Client: How does a binder grip a surface made largely of glycine, alanine, valine and threonine, with few charges to pair with? That is the problem at this site on a predicted Pseudomonas phage recombinase of the RecA/RadA family.

The target, possibly a single domain: MATNYIEDGESLTLIAPAGGVVSGVPLAINTLMVVPLTTAAEGETFAGKPNGVWKLGCTAGLKAGVKVSLKAGALVADGTASSVPFGKLTADEAGGYAPALLIQQ

The starting minibinder: DSEDEREERRFAETVRRNLRRIFEDFARRGDRRAMEILLAYARRNHRLYRRAGAPAYTEMFLELVRLFERRLQ

Co-folded model of the target and the binder:
């Protein structure tokens, strides 16, 4: 076994940044996009998923397969100012929500 | 007001509804700590968007802060 192995990376152990983290609400730690599985205060550890398909708030009219970014805890079109790449929609936006595959950039 | 401004307001409303739903789920479970963390999250985002000069998001997060504070009283 490699002596520098830490974990499988299916779920990451991370430190909650300023403002804390809320389960199911995605965030970027710099360019690392994660969805917290736990709710944690600033400075506490949390479990975060770096992958998976997530039902998230989404701007109207985006279609399955388009690239999306995160802004204010919800999905916007890729390239939107002040947003961080999230991944791609797996279905059309409907009712203000869409399933999105988290794809690290 | 432009189409872009209307879209921003609709998007902000989507975020508000989602975060309120999450808060109410924590409340149903009696998870006061999670409710307080979500309030802190809303306060941070209110400050962030106020500094960025984004009025639709600023007002939306301020509304959430006030709602969550009242519920935690």
């Amino acid at each position: 076994m490699a002596t520098n192995y830490i974990e499988d990376g299916e779920s990451l152990t991370l430190i909650a940044p300023a403002g804390g983290v809320v389960s199911g609400v995605p965030l970027a730690i710099n360019t690392l996009m994660v969805v917290p599985l736990t709710t944690a205060a600033e400075g506490e550890t949390f479990a975060g998923k770096p992958n998976g398909v997530w039902k998230l708030g989404c701007t109207a009219g985006l279609k399955a397969g388009v690239k999306v970014s995160l802004k204010a805890g919800a999905l916007v079109a890729d390239g939107t100012a002040s947003s961080v790449p999230f991944g791609k929609l797996t279905a059309d936006e409907a009712g203000g929500y869409a399933p999105a595959l988290l794809i690290q950039q | 007001d432009s189409e872009d401004e209307r879209e921003e307001r609709r998007f902000a409303e989507t975020v508000r509804r989602n975060l309120r739903r999450i808060f109410e789920d924590f409340a149903r479970r009696g998870d006061r700590r999670a409710m307080e963390i979500l309030l802190a999250y809303a306060r941070r985002n209110h400050r962030l968007y106020r500094r960025a000069g984004a009025p639709a998001y600023t007002e939306m997060f301020l509304e959430l802060v006030r709602l969550f504070e009242r519920r935690l009283q």

Consultant: Small side chains leave backbone exposed, so the binder's three helices must fit closely against loops and strands. All structures and binding outcomes here are computed predictions, with no experimental measurement behind them. Each candidate is compared with the parent sequence, the best design so far.

Client: Leu38 in helix 2 rests on target Val22. Does L38R improve predicted binding?

Consultant: No, it declines. The candidate has no reliable docked position, perhaps because a charge is poorly tolerated against valine.

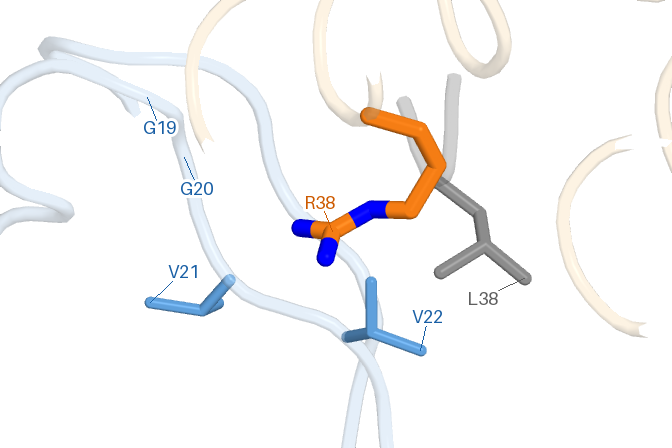
L38R near target Val21 and Val22, with the old side chain gray, the new one orange and target residues blue. Throughout, dashed lines are the polar contacts of just the one model drawn; a bond that most other predictions lack is treated as absent in the text.

Client: In helix 2, Ala34 grazes target Thr39, while Ile37 covers target Thr39, Ala40 and Ala41. Say we introduce A34H and I37W. Gain, loss or no real change?

Consultant: A predicted loss, with no dependable binding arrangement. Crowding is plausible, but neither mutation can be blamed alone.

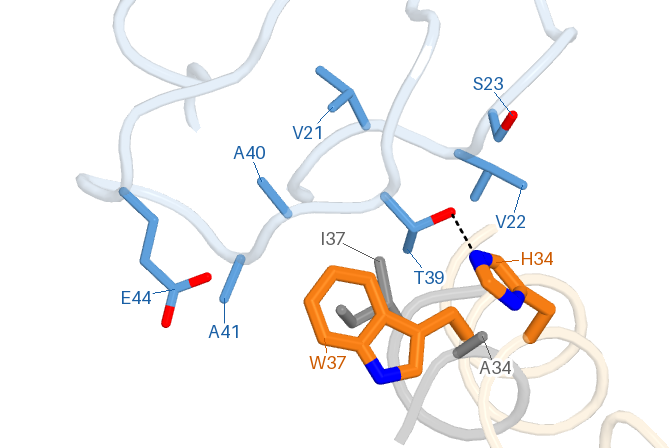
I37W and A34H near target Thr39, Ala40 and Ala41.

Client: Phe11 in helix 1 contacts target Cys58, Thr59, Ala74, Leu75 and Val76. Would F11I bind weaker or stronger?

Consultant: Much stronger, by prediction, so it becomes the parent sequence. Ile11 keeps only Thr59 and Val76. Binder Arg44 and Tyr49 lose hydrogen bonds to the target backbone, and binder Phe61 leaves target Ala72. Those losses do not explain the gain, though the smaller side chain may seat more comfortably.

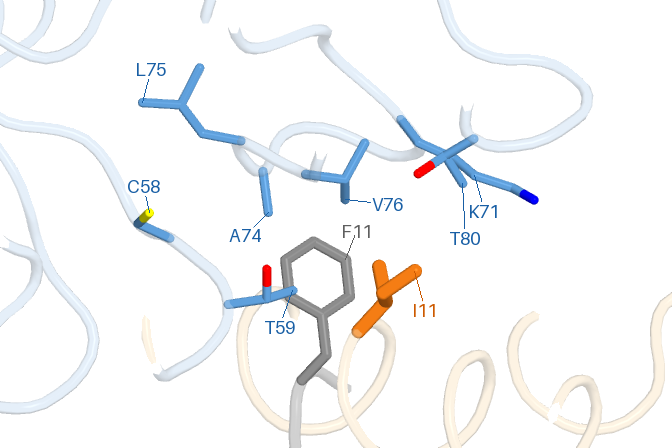
F11I near target Thr59, Ala74 and Val76.

Client: Tyr49 in helix 2 leans on target Ala72. Does Y49F improve affinity?

Consultant: No, predicted affinity drops sharply. Phe49 still meets Ala72, and binder Arg44 regains its hydrogen bond to the backbone of target Ala18. The hydroxyl seems to matter, but it makes no hydrogen bond to the target in this parent sequence, so the reason is unclear.

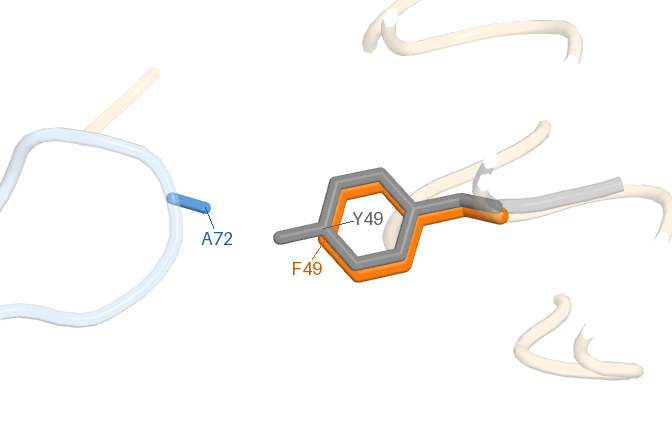
Y49F beside target Ala72.

Client: Binder Ile37 lies across target Thr39, Ala40 and Ala41. Is I37F alone an improvement or a regression?

Consultant: A large predicted regression, leaving no convincing placement. A rigid ring probably fits this loop less well than a compact, branched chain.

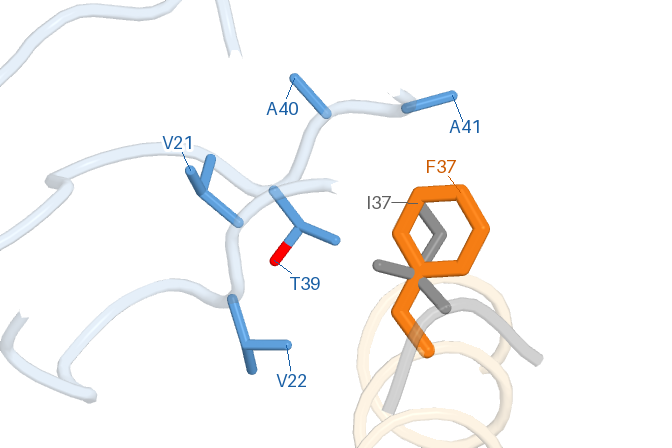
I37F near target Thr39, Ala40 and Ala41.

Client: Leu19 in helix 1 just reaches target Val25. Is L19Y a poorer binder?

Consultant: Yes, predicted to be far poorer. Tyr19 presses against Val25 and binder Thr14 gains target Ala74, but the backbone hydrogen bond between binder Tyr41 and target Gly19 disappears. The added bulk may shift the binder.

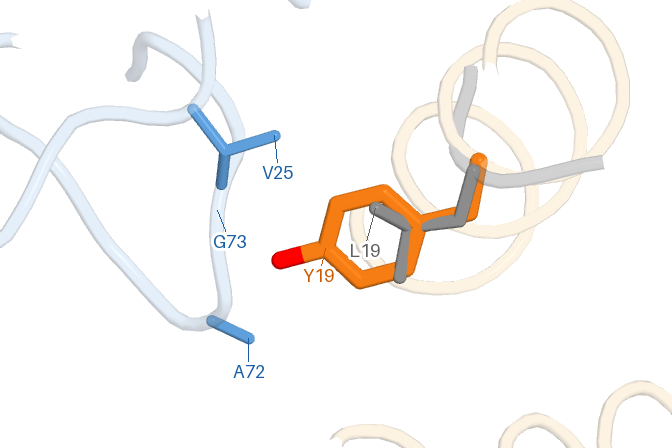
L19Y near target Val25, Ala72 and Gly73.

Client: Glu8 in helix 1 brushes target Lys71. Does E8D improve on the parent sequence?

Consultant: Yes, predicted binding improves, and the mutation is kept. Asp8 forms a salt bridge with Lys71, and binder Thr14 picks up target Ala74. The shorter chain probably positions the same charge better.

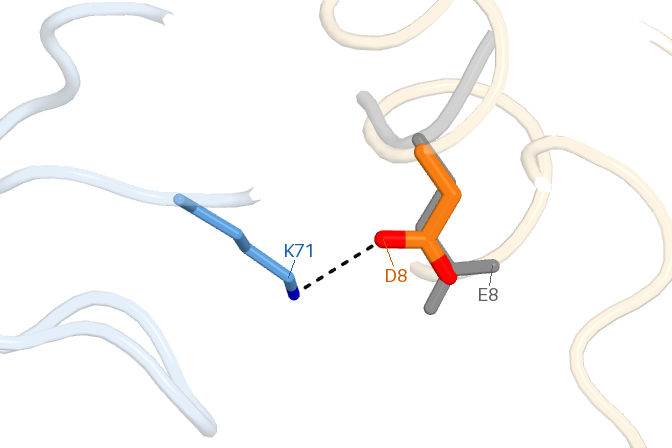
E8D beside target Lys71.

Client: Tyr57 in helix 3 sits against target Lys71 and Ala72. With Y57W, is it gain, loss or no real change?

Consultant: A large predicted loss. Trp57 keeps only Ala72, while binder Thr14 and Val15 lose target Ala74 and Gly73, respectively. The larger ring may disturb how helix 1 sits.

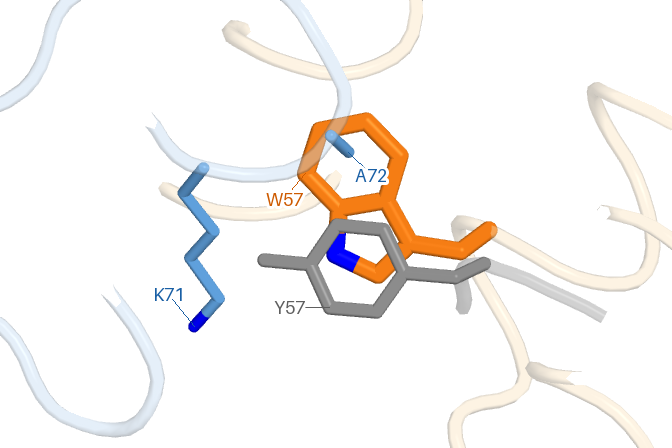
Y57W near target Lys71 and Ala72.

Client: Phe26 in helix 1 covers target Val22. Would F26H bind weaker or stronger?

Consultant: Much weaker is the prediction. His26 leaves Val22 and only skims target Thr39, and binder Thr14 loses target Ala74. A polar ring is probably a poor partner for valine.

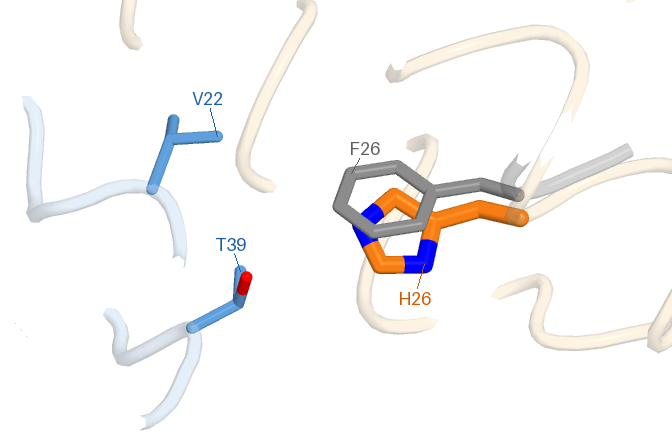
F26H near target Val22 and Thr39.

Client: Arg44 in helix 2 lies along target Ala18 and Gly19. Can you tell me whether R44Y improves affinity?

Consultant: Yes, predicted affinity improves, and R44Y joins the parent sequence. Tyr44 touches the same pair, although binder Tyr41 loses its backbone hydrogen bond with Gly19. A flat ring may suit the exposed loop better than a flexible, charged chain.

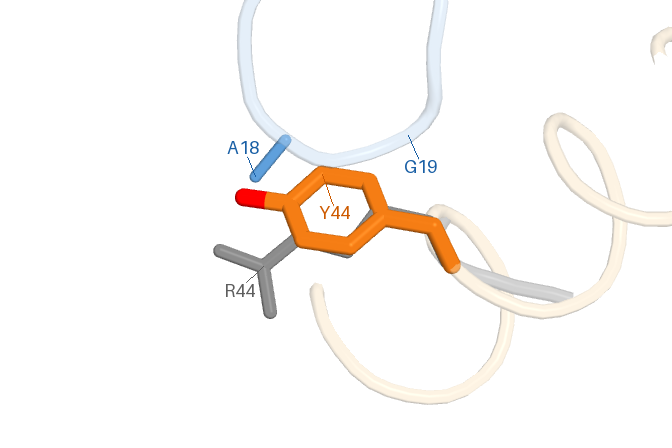
R44Y near target Ala18 and Gly19.

Client: Binder Tyr57 still contacts target Lys71 and Ala72. On this parent sequence, is Y57W an improvement or a regression?

Consultant: A predicted regression. Trp57 again gives up Lys71, and binder Thr14 and Val15 lose contacts along target Ala72, Gly73 and Ala74. Excess bulk remains the likely cause.

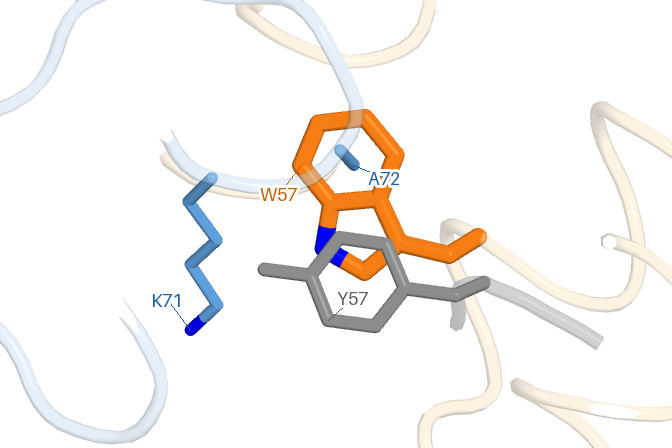
Y57W beside target Lys71 and Ala72.

Client: Returning to binder Phe26, against target Val22, is F26S a poorer binder?

Consultant: Yes, it is predicted to be poorer. Ser26 makes no lasting contact. Binder Ile22 moves onto target Val22, but binder Asn18, Leu19 and Ala34 lose packing against target Tyr97, Val25 and Thr39, respectively. Both replacements suggest that this position needs a large nonpolar group.

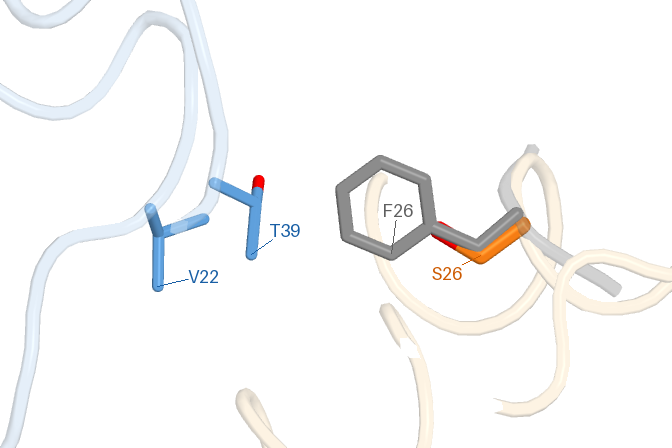
F26S near target Val22 and Thr39.

Client: Asn18 in helix 1 touches and hydrogen bonds to target Tyr97, and binder Ile37 spans target Thr39 to Ala41. Does N18H with I37R improve binding?

Consultant: No, predicted binding declines steeply. His18 contacts target Leu56, Gly57 and Tyr97 without that hydrogen bond, and Arg37 loses Ala40. Binder Arg21 and Tyr41 gain packing, while binder Ala34 loses it. Either mutation could be responsible.

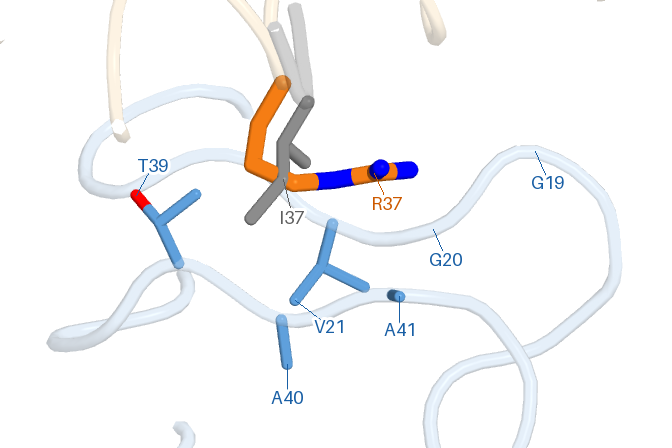
I37R near target Thr39, Ala40 and Ala41.

Client: Arg17 in helix 1 lightly touches target Gly95, Gly96 and Tyr97. Say we make R17S. Gain, loss or no real change?

Consultant: No real change is predicted, so the parent sequence stands. Ser17 only grazes Tyr97, and the position appears peripheral.

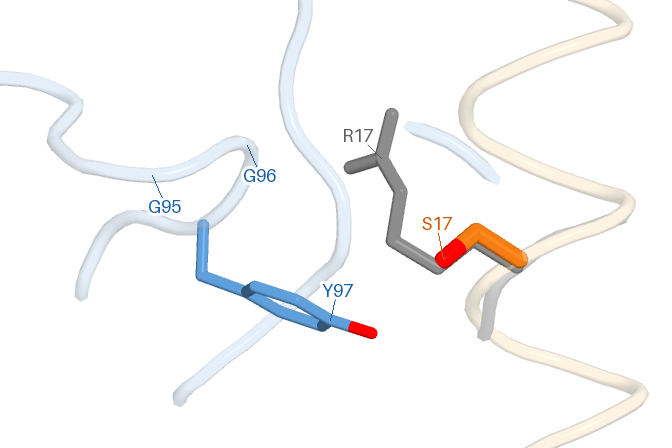
R17S near target Gly95, Gly96 and Tyr97.

Client: Val15 in helix 1 contacts target Ala72, Gly73 and Ala74, and binder Tyr57 meets target Lys71 and Ala72. Would V15A with Y57L bind weaker or stronger?

Consultant: Probably neither. Predicted binding is roughly equal, and the pair is not kept. Ala15 scarcely reaches Ala72, Leu57 keeps only Ala72, and binder Leu19 loses target Val25. In possible compensation, binder Ile11 reaches Lys71, binder Phe61 meets Ala72, and binder Tyr49 hydrogen bonds to the Ala72 backbone.

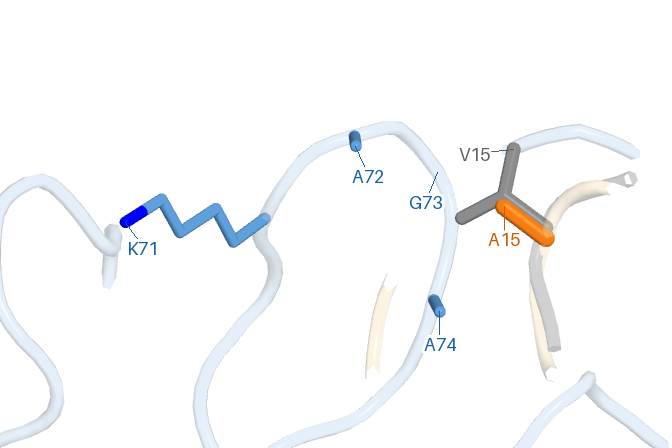
V15A near target Ala72, Gly73 and Ala74.

Client: Binder Tyr44 rests on target Ala18 and Gly19. Does Y44F improve affinity?

Consultant: No, predicted affinity is steady, and tyrosine stays. Phe44 holds both contacts, suggesting that the ring matters here and the hydroxyl is dispensable.

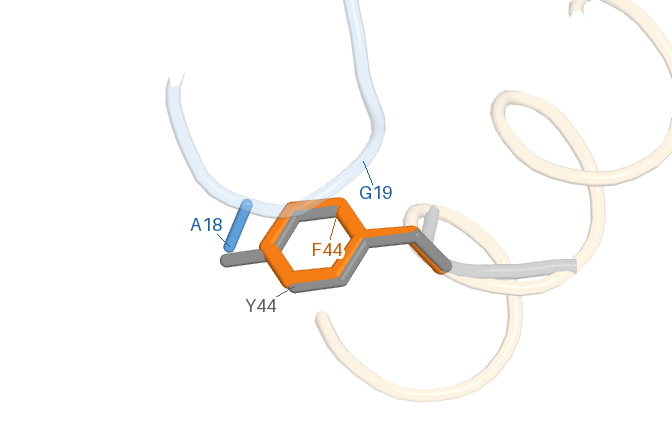
Y44F near target Ala18 and Gly19.

Client: Thr14 in helix 1 touches target Gly57, Cys58 and Ala74, and binder Tyr57 touches target Lys71 and Ala72. Is T14V with Y57L an improvement or a regression?

Consultant: A predicted improvement, and both are carried forward. Val14 adds target Thr59, while Leu57 keeps only Ala72. Binder Ile11, Tyr49 and Phe61 gain the same contacts as in the earlier Y57L candidate, while binder Val15 and Leu19 lose some packing. Swapping threonine's hydroxyl for a methyl may suit this patch, and leucine may let its neighbors settle closer, but neither mutation is tested alone.

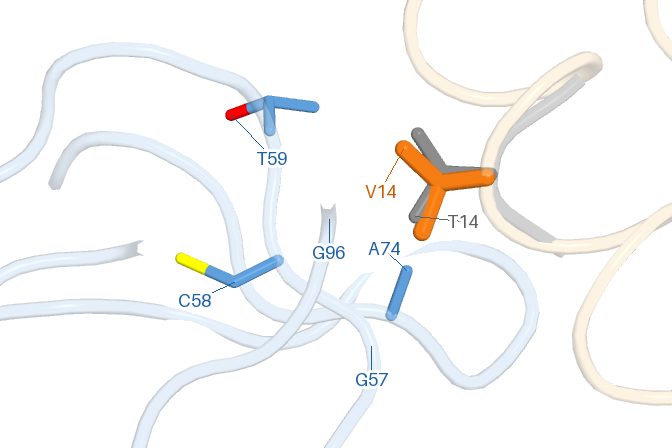
T14V near target Gly57, Cys58, Thr59 and Ala74.

Client: Arg33 in helix 2 forms a salt bridge with target Glu44. Is R33T a poorer binder?

Consultant: No, it is predicted to be equivalent, and arginine stays. Thr33 has no stable target contact, so the bridge probably contributes little, perhaps because water competes for both charges.

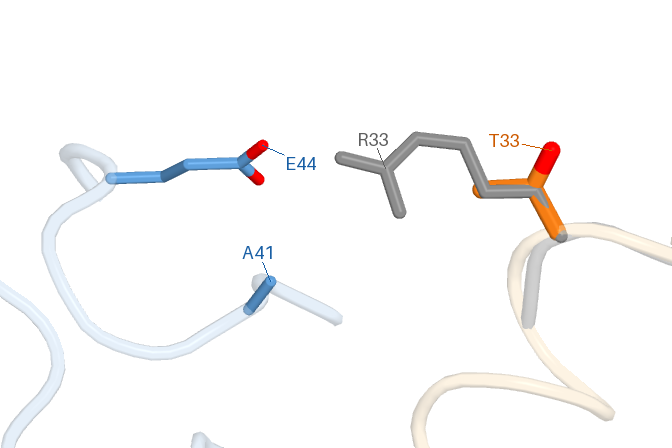
R33T near target Ala41 and Glu44.

Client: Which design comes out best overall?

Consultant: The one carrying E8D, F11I, T14V, R44Y and Y57L, predicted to bind far better than the start: DSEDEREDRRIAEVVRRNLRRIFEDFARRGDRRAMEILLAYARYNHRLYRRAGAPALTEMFLELVRLFERRLQ

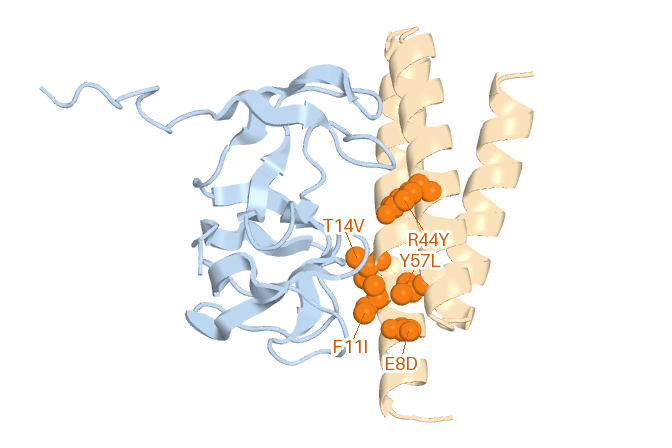
The final complex, with the target pale blue, the binder pale orange and side chains that differ from the start as orange spheres.

Client: What does this target want from a binder?

Consultant: The predictions favor compact nonpolar side chains: binder Ile11 against target Lys71 and Val76, binder Ile37 across target Thr39 to Ala41, and binder Val14 and Leu57 as a pair. They favor covering target Val22 with binder Phe26 and Leu38, and laying an aromatic ring at binder position 44 over target Ala18 and Gly19. Among polar groups, they favor binder Asp8 facing target Lys71 and binder Tyr49, with its hydroxyl, beside target Ala72. Binder Asn18 and Arg21 hydrogen bond to target Tyr97, though their separate value is untested, while binder positions 17 and 33 tolerate small polar residues.

The predictions disfavor bulky rings at binder positions 11, 19 and 37, tryptophan at 57, polar residues at 26 and arginine at 38. On this surface, a comfortable fit appears to matter more than touching additional residues.